# Nanobody edits against a phage gp6-like head-tail connector protein

A proline in a loop near the C-terminus was the most distinctive residue of the site on the target, a phage gp6-like head-tail connector protein. Nearby helices presented leucines, a phenylalanine and a glutamine. All structures and binding effects described here were inferred by computation, and none was observed in an experiment.

Target sequence, possibly a single domain: MEETKQFHPLLAVFKERMKIFHDAEDGNLSRMLTSSEKAILDLTGAFDLSDSRTEELVLERARYLYNDQVEFFFTNFQGELLELSLQNHPIGGKEC

Starting nanobody (VHH): EVQLVESGGGLVQAGGSLRLSCVASGITLSLHVMAWYRQPPGNERDWVATILGVVSSSADSVKGRFTVSRDNAKNTLYLQMNSLEPEDTATYYCWDQQRKIWGQGTLVTVSS

A model of the two together, with the target as the first chain:
């Protein structure tokens, strides 16, 4: 599989949501989405972004990061983050 | 580098109370999803309670009797156990969701 410069899969969706109509920031926006995905997956224990709630949290964290407000993301979404974390318990054999 | 160390276990009579502690190092505990699990003798490890920030949830079997909390200044997670029953006898473990690590466990024995 040939890989040139590839951006985060959510880049187009994110730019549309933020009303960003140019490509000048694509590298930076993609980096924000990548860091946000890692943070959300680590925190919630989710395996991927197939659950739309997890995907939405990635987009929301990236939006907070873009607006220099990421320090408020945790407080504003801790309930949703906990709920998802409970669905991905490490023991109990539910999902596997 | 990341360590979780439980303490506070011991022998207690039914109806009594006990507070467990889990001291964390290498992480900022309040930014992590932290949980308590327990393993009764001869059984599998069961979920007890989970906390993130100021929100928490507990298993139905301990709801109303056990309370999870934390002290950010001491980077310590607590489990307050009240109205203890013999079926609460287990080794209790602290869990960090993001780091995927367990503590060593602390034994709680509830006698009738």
């Amino acid at each position: 599989m040939e890989e040139t410069k590839q951006f985060h899969p959510l880049l187009a969706v994110f730019k549309e949501r933020m009303k960003i109509f140019h490509d000048a920031e694509d590298g930076n926006l993609s980096r924000m989405l990548t860091s946000s995905e890692k943070a959300i997956l680590d925190l919630t224990g989710a395996f991927d972004l197939s659950d739309s709630r997890t995907e939405e949290l990635v987009l929301e964290r990236a939006r907070y990061l873009y607006n220099d407000q990421v320090e408020f993301f945790f407080t504003n979404f801790q309930g949703e983050l906990l709920e998802l974390s409970l669905q991905n318990h490490p023991i109990g054999g539910k999902e596997c | 580098e990341v360590q979780l160390v439980e303490s506070g276990g011991g022998l207690v009579q039914a109806g009594g109370s006990l507070r467990l502690s889990c001291v964390a190092s290498g992480i900022t505990l309040s930014l992590h999803v932290m949980a308590w699990y327990r393993q009764p003798p001869g059984n599998e490890r069961d979920w007890v309670a989970t906390i993130l920030g100021v929100v928490s949830s507990s298993a139905d079997s301990v709801k109303g009797r056990f309370t999870v909390s934390r002290d950010n200044a001491k980077n310590t997670l607590y489990l307050q156990m009240n109205s203890l029953e013999p079926e609460d006898t287990a080794t209790y473990y602290c869990w960090d969701q993001q780091r995927k690590i367990w503590g060593q466990g602390t034994l709680v024995t509830v006698s009738s």

Numbering runs sequentially along each chain and follows no antibody scheme. A script chose the edits and applied them to the baseline, the best design up to that point. Edited residues always belong to the nanobody.

Design 1. Arg99 to Asn, in CDR3, came out about level with the starting baseline in the prediction. Neither side chain kept a steady contact with the target, which probably explains why losing the positive charge mattered so little. The edit was not kept.

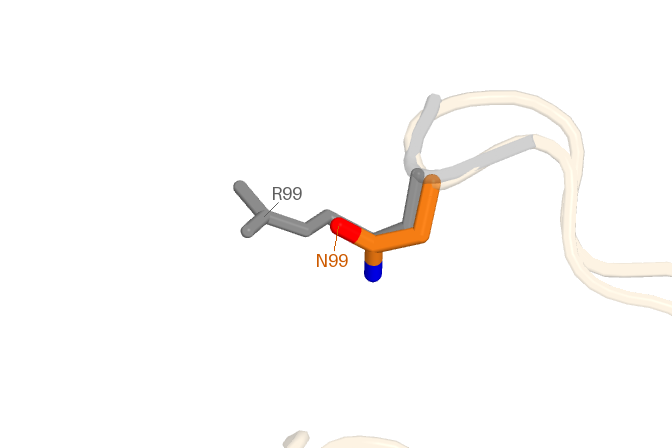
Arg99 to Asn, with the old side chain gray, the new one orange, and no target residue (blue in these close-ups) near enough to draw. The close-ups each come from a single predicted structure, whose polar contacts are dashed; the text goes by what most predictions agree on, which may be fewer bonds.

Design 2. Val33 to Tyr in CDR1 and Gln98 to Arg in CDR3 came out far behind in the prediction and were dropped. Val33 had rested against the target's Leu43 and Ser85, and Gln98 against its Asp42 and Leu43. The edited nanobody could not be placed reliably. Arginine might seem a natural partner for Asp42, but both replacements added bulk near Leu43, and either may have crowded it.

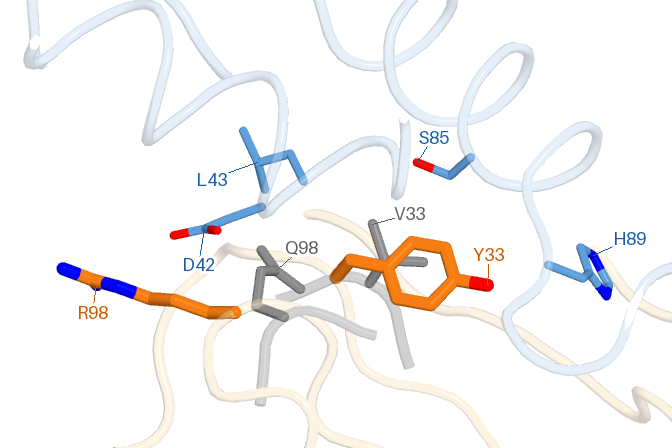
Val33 to Tyr and Gln98 to Arg, with target Asp42, Leu43, Ser85 and His89.

Design 3. Three CDR2 edits, Leu52 to Phe, Val54 to Met and Ser57 to Asn, roughly tied with the baseline in the prediction. Phe52 retained leucine's contacts with the target's Phe74, Gln78 and Leu81, while exchanging Leu82 for Leu43. Met54 preserved a backbone hydrogen bond to target Gln78, and Asn57 settled against target Leu86, which serine had only brushed. The interface seemed rearranged without net benefit, and the baseline stayed.

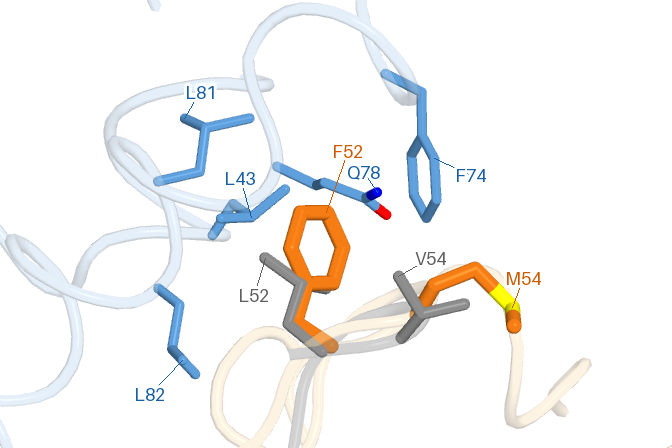
Leu52 to Phe and Val54 to Met, with target Leu43, Phe74, Gln78, Leu81 and Leu82.

Design 4. Ser30 to Asn and Val33 to His in CDR1, with Gln97 to Glu in CDR3, came out behind in the prediction and were discarded. Ser30 had only grazed the target's Phe74, while Gln97 had hydrogen-bonded to the backbone of its Thr44. No dependable pose emerged. Glutamate lacks glutamine's hydrogen-bond donor, and histidine is larger and more polar than the valine beside target Leu43, so either could have contributed.

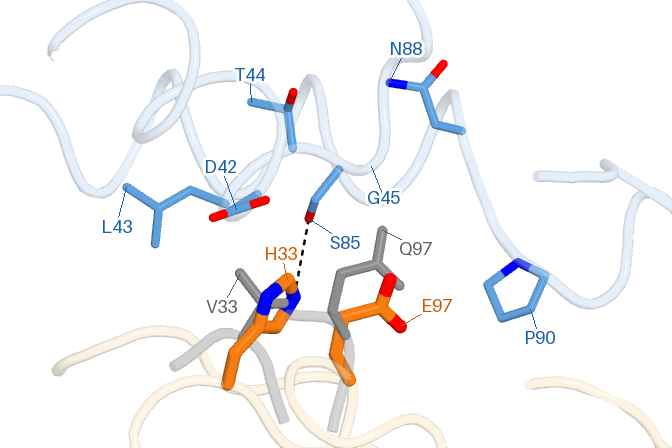
Gln97 to Glu and Val33 to His, with target residues including Leu43, Thr44 and Ser85.

Design 5. With Val55 to Leu in CDR2, the prediction was essentially unchanged. Valine had touched the target's Gln78 and Leu82, and leucine kept only Gln78, while the nanobody's Ser57 moved against target Leu86. The gain and loss may have cancelled, and the edit was not adopted.

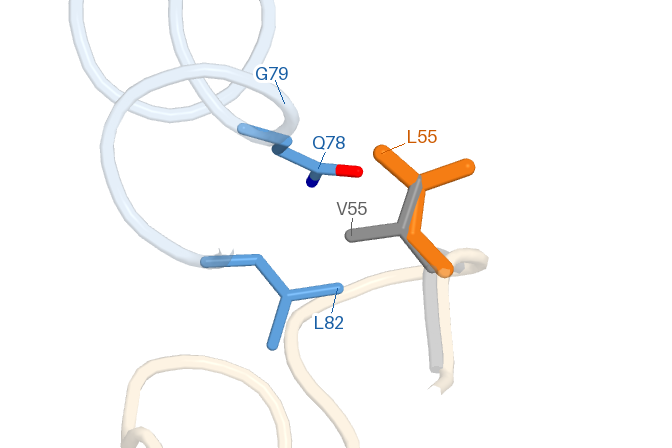
Val55 to Leu, with target Gln78, Gly79 and Leu82.

Design 6. Leu31 to Val in CDR1 was combined with Gly53 to Ala and Ser57 to Ile in CDR2, and the design came out behind in the prediction. The original residues had all been marginal: position 31 near the target's Leu43 and Phe74, 53 near its Phe74 and Gln78, and 57 near its Leu82 and Leu86. Such light contacts did not explain why the pose became uncertain. None of the edits was kept.

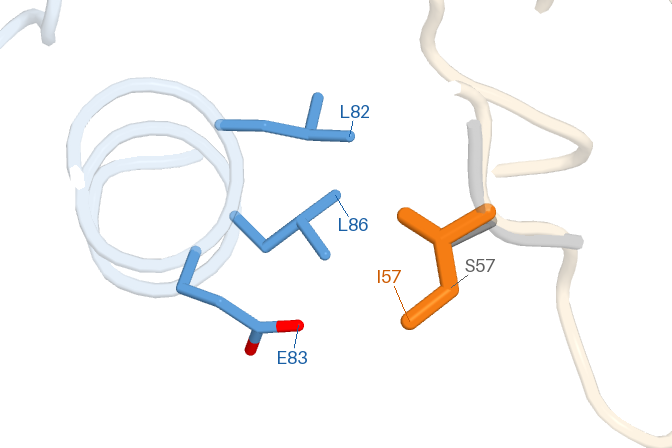
Ser57 to Ile, with target Leu82, Glu83 and Leu86.

Design 7. The prediction put Leu52 to Met and Gly53 to Ser in CDR2, with Trp95 to Ser in CDR3, far behind the baseline. Leu52 had lain among the target's Phe74, Gln78, Leu81 and Leu82, and Trp95 against its Pro90. No trustworthy complex was modelled. Removing the large ring from the proline was a plausible cause, though this design could not separate it from the CDR2 edits. All were dropped.

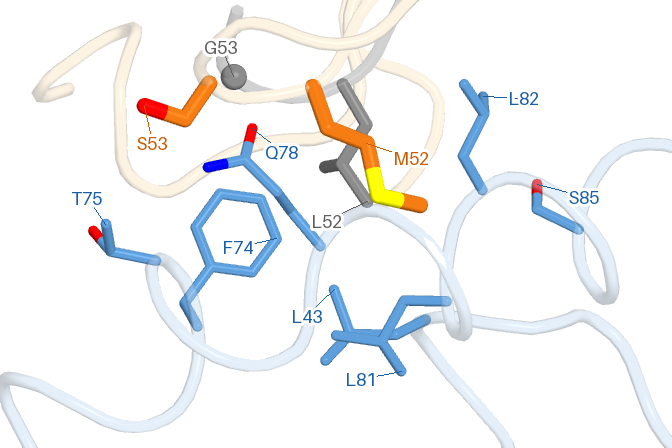
Leu52 to Met and Gly53 to Ser, with target residues including Phe74, Gln78, Leu81 and Leu82.

Design 8. Gly53 to Leu, in CDR2, came out ahead in the prediction. Where glycine had scarcely reached the target's Phe74 and Gln78, leucine packed against both, probably covering nonpolar surface that had been left open. The nanobody's Val55 also gained a backbone hydrogen bond to Gln78, although its Leu52 let go of target Phe74 and Leu82. This design became the baseline.

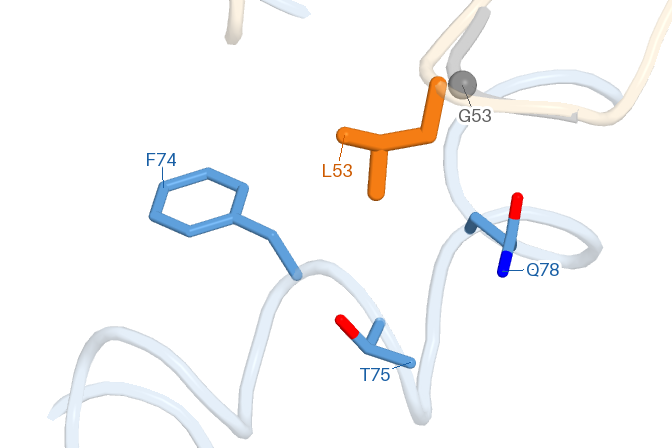
Gly53 to Leu, with target Phe74, Thr75 and Gln78.

Design 9. Leu31 to Tyr in CDR1, with Leu53 to Gln and Ser57 to Ile in CDR2, came out far behind in the prediction and was set aside. In this baseline both leucines touched the target's Phe74, while Ser57 remained peripheral. The edited design had no reliable pose. A polar amide at 53 and a bulkier ring at 31 may each have spoiled the packing around the phenylalanine.

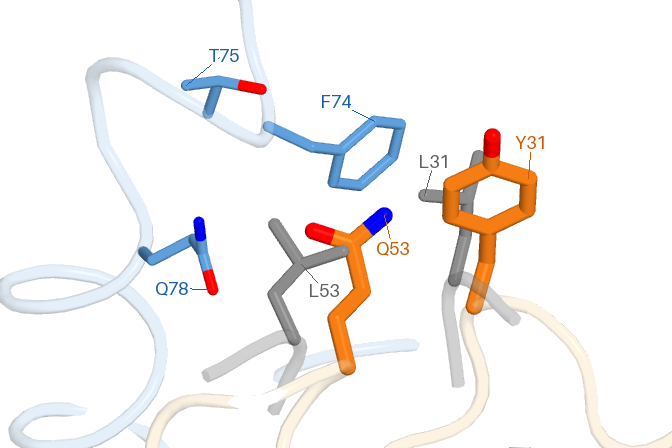
Leu53 to Gln and Leu31 to Tyr, with target Phe74, Thr75 and Gln78.

Design 10. Leu31 to Asp in CDR1 and Ser56 to Pro in CDR2 left the design far behind in the prediction, and neither was retained. Leu31 had leaned on the target's Phe74, and Ser56 had just brushed its Leu82. The model found no convincing placement. A carboxylate is a poor substitute for leucine against an aromatic face, and proline may also have distorted the CDR2 backbone.

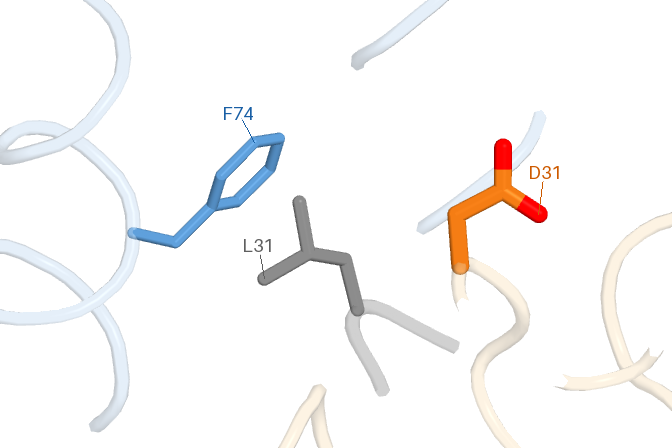
Leu31 to Asp, with target Phe74.

Design 11. Ala35 to Thr in CDR1, with Thr50 to Met and Ser56 to Met in CDR2, came out behind in the prediction. Met50 kept threonine's contacts with the target's Leu82 and Leu86 and also reached Ser85 and His89. Position 35 still made no lasting contact, and position 56 still only grazed Leu82. The wider contact did not account for the setback, and the baseline was unchanged.

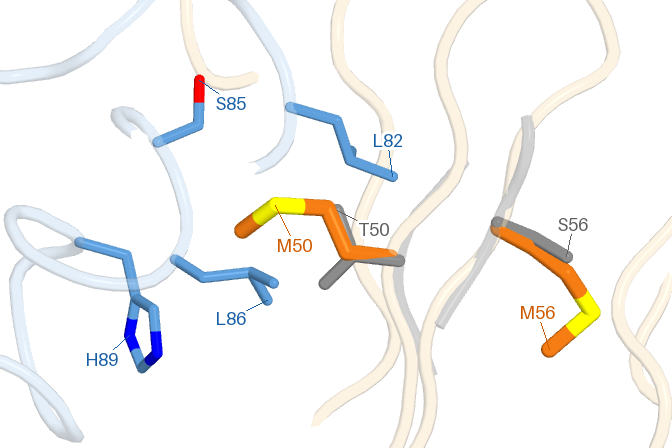
Thr50 to Met and Ser56 to Met, with target Leu82, Ser85, Leu86 and His89.

Design 12. Val54 to Gly and Val55 to Leu, both in CDR2, came out ahead in the prediction and were carried forward. Both positions lost backbone hydrogen bonds to the target's Gln78, although Leu55 still lay against it. As in design 5, position 55 gave up target Leu82 while the nanobody's Ser57 gained target Leu86. The contacts alone did not explain the gain. Leu55 had been neutral earlier, so a more flexible Gly54, or the presence of Leu53, may have made the difference.

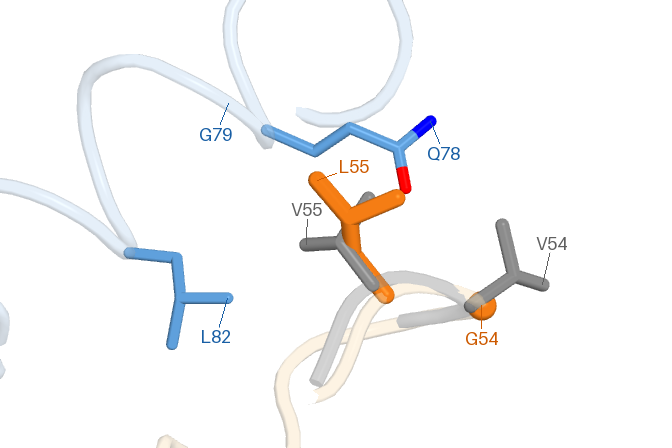
Val55 to Leu and Val54 to Gly, with target Gln78, Gly79 and Leu82.

Design 13. Val33 to Pro in CDR1, with Gln97 to Gly and Gln98 to Thr in CDR3, came out ahead in the prediction and formed the new baseline. Pro33 kept valine's contacts with the target's Leu43 and Ser85. Gly97 gave up glutamine's hold on target Leu43 and Thr44, while Thr98 left Leu43 and hydrogen-bonded to the backbone of target Asp42. The pose shifted: the nanobody's Tyr37 bonded to the backbone of Pro90, its Thr50 reached His89 and its Leu53 reached Leu43. Its Leu31, Arg45 and Trp47 lost Phe74, Ile91 and His89, respectively. Smaller CDR3 side chains may have allowed this reseating, but no edit was tested alone.

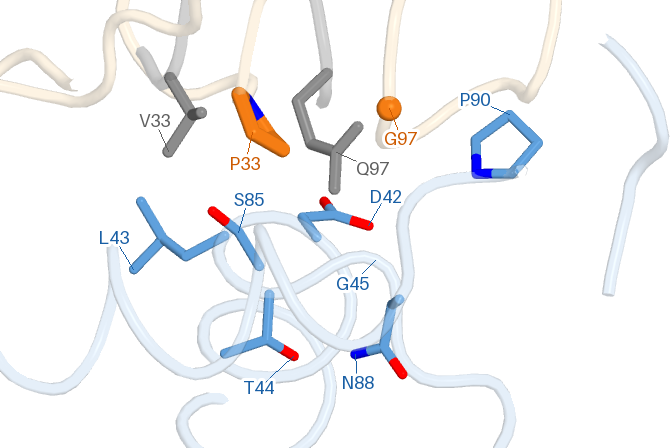
Gln97 to Gly and Val33 to Pro, with target residues including Leu43, Thr44, Gly45 and Ser85.

Design 14. On its own, Trp95 to Ser in CDR3 came out far behind in the prediction and was rejected. The tryptophan had covered the target's His89 and Pro90, and with serine the pose became unreliable. An indole offers a broad face to a proline ring, which serine cannot supply. This loss could also have been enough to explain design 7.

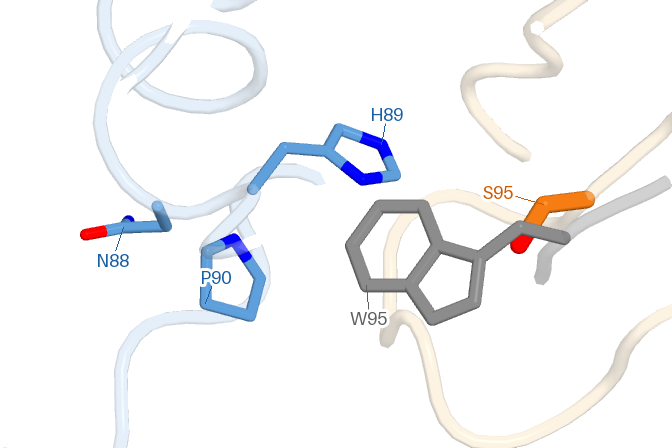
Trp95 to Ser, with target Asn88, His89 and Pro90.

Design 15. Gly54 to Leu and Leu55 to Arg in CDR2, with Thr98 to Gln in CDR3, fell far behind in the prediction and were not kept. In the baseline, Gly54 had regained the backbone bond to the target's Gln78, Leu55 lay against that residue, and Thr98 bonded to target Asp42. No credible pose remained. Each edit enlarged a contacting residue, so crowding at either site was possible.

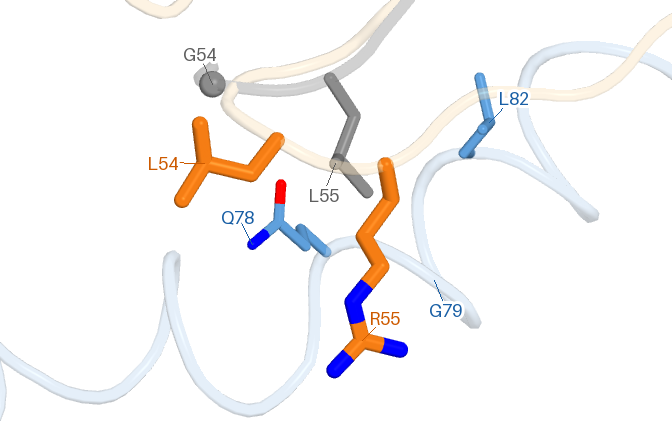
Leu55 to Arg and Gly54 to Leu, with target Gln78, Gly79 and Leu82.

Design 16. Leu53 to Val in CDR2 and Trp95 to Leu in CDR3 came out far behind in the prediction, leaving the baseline in place. Leu53 had spanned the target's Leu43, Phe74 and Gln78, and Trp95 had covered its His89 and Pro90. The model could not settle on a complex. Both replacements were hydrophobic but smaller, suggesting that reach or shape mattered at one position or both.

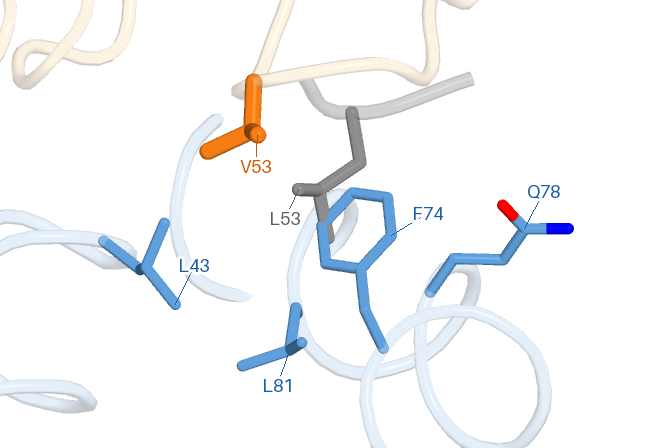
Leu53 to Val, with target Leu43, Phe74, Gln78 and Leu81.

Design 17. For Leu31 to Ala in CDR1, Leu52 to Ile in CDR2 and Trp95 to Ile in CDR3, the prediction came out far behind the baseline. Ile52 preserved leucine's contacts with the target's Leu43, Leu81 and Leu82. Ala31 only skimmed target Asp42 and Leu43, and Ile95 held neither His89 nor Pro90. Given design 14, losing tryptophan was the likeliest cause, though shortening position 31 may have contributed. The edits were discarded.

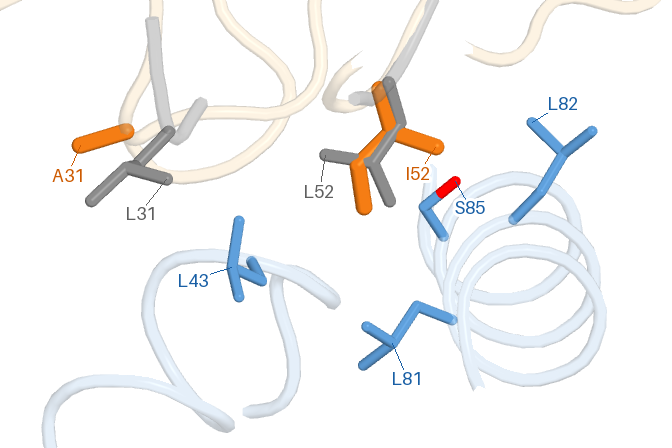
Leu52 to Ile and Leu31 to Ala, with target Leu43, Leu81, Leu82 and Ser85.

Design 18. Gly97 to Gln and Lys100 to Asn, both in CDR3, came out far behind in the prediction and were dropped. Gln97 formed hydrogen bonds to the target's Ser85 and Leu43 backbone, where glycine had only grazed Gly45. Asn100, however, lost lysine's backbone bond to target Gly45 and its packing against Gly45 and Phe47. The pose moved, separating the nanobody's Pro33 from Ser85 and its Tyr37 from Pro90, while its Thr50 gained Leu82 and its Trp102 gained Ile91. The losses apparently outweighed the new contacts.

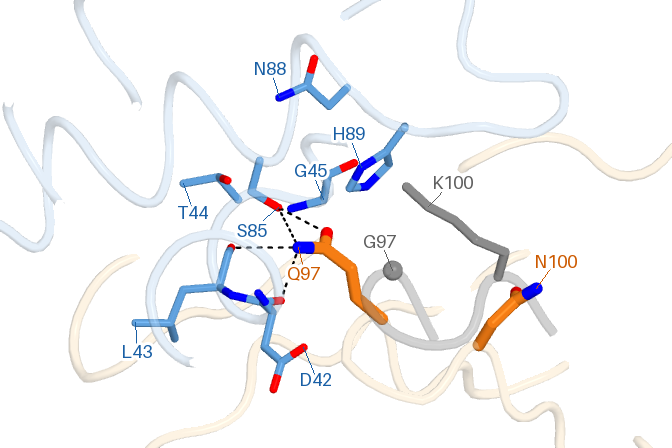
Gly97 to Gln and Lys100 to Asn, with target residues including Leu43, Gly45 and Ser85.

Design 13 was the best overall, far ahead of the start in the prediction and with a confidently modelled interface. It carried Val33 to Pro, Gly53 to Leu, Val54 to Gly, Val55 to Leu, Gln97 to Gly and Gln98 to Thr.

Final sequence: EVQLVESGGGLVQAGGSLRLSCVASGITLSLHPMAWYRQPPGNERDWVATILLGLSSSADSVKGRFTVSRDNAKNTLYLQMNSLEPEDTATYYCWDGTRKIWGQGTLVTVSS

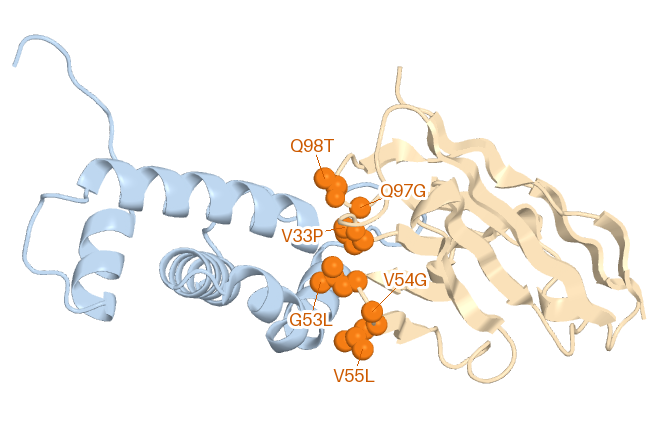
The whole final complex, with the target pale blue, the nanobody pale orange and side chains that differ from the start as orange spheres.

For this target, the predictions favored a large aromatic residue at nanobody position 95, against the target's His89 and Pro90, supported by framework Tyr37 and Trp102. On the target's helices they favored hydrophobic side chains: leucine at 53 for Leu43, Phe74 and Gln78, leucine at 31 for Leu43, and a nonpolar residue at 52 for Leu43, Leu81 and Leu82. Trp47 and Thr50 of the nanobody covered target Leu86. Only the preferences at 53 and 95 rested on single edits.

In combination, the predictions also favored compact residues at 33, 54, 97 and 98, leucine at 55, and a long lysine at 100 reaching the target's Gly45 and Phe47. They went against replacing Trp95 and, less certainly, against shortening or adding polarity to the leucines at 31 and 53, or adding bulk at 33 and 98. Extra contacts alone did not ensure better predicted binding.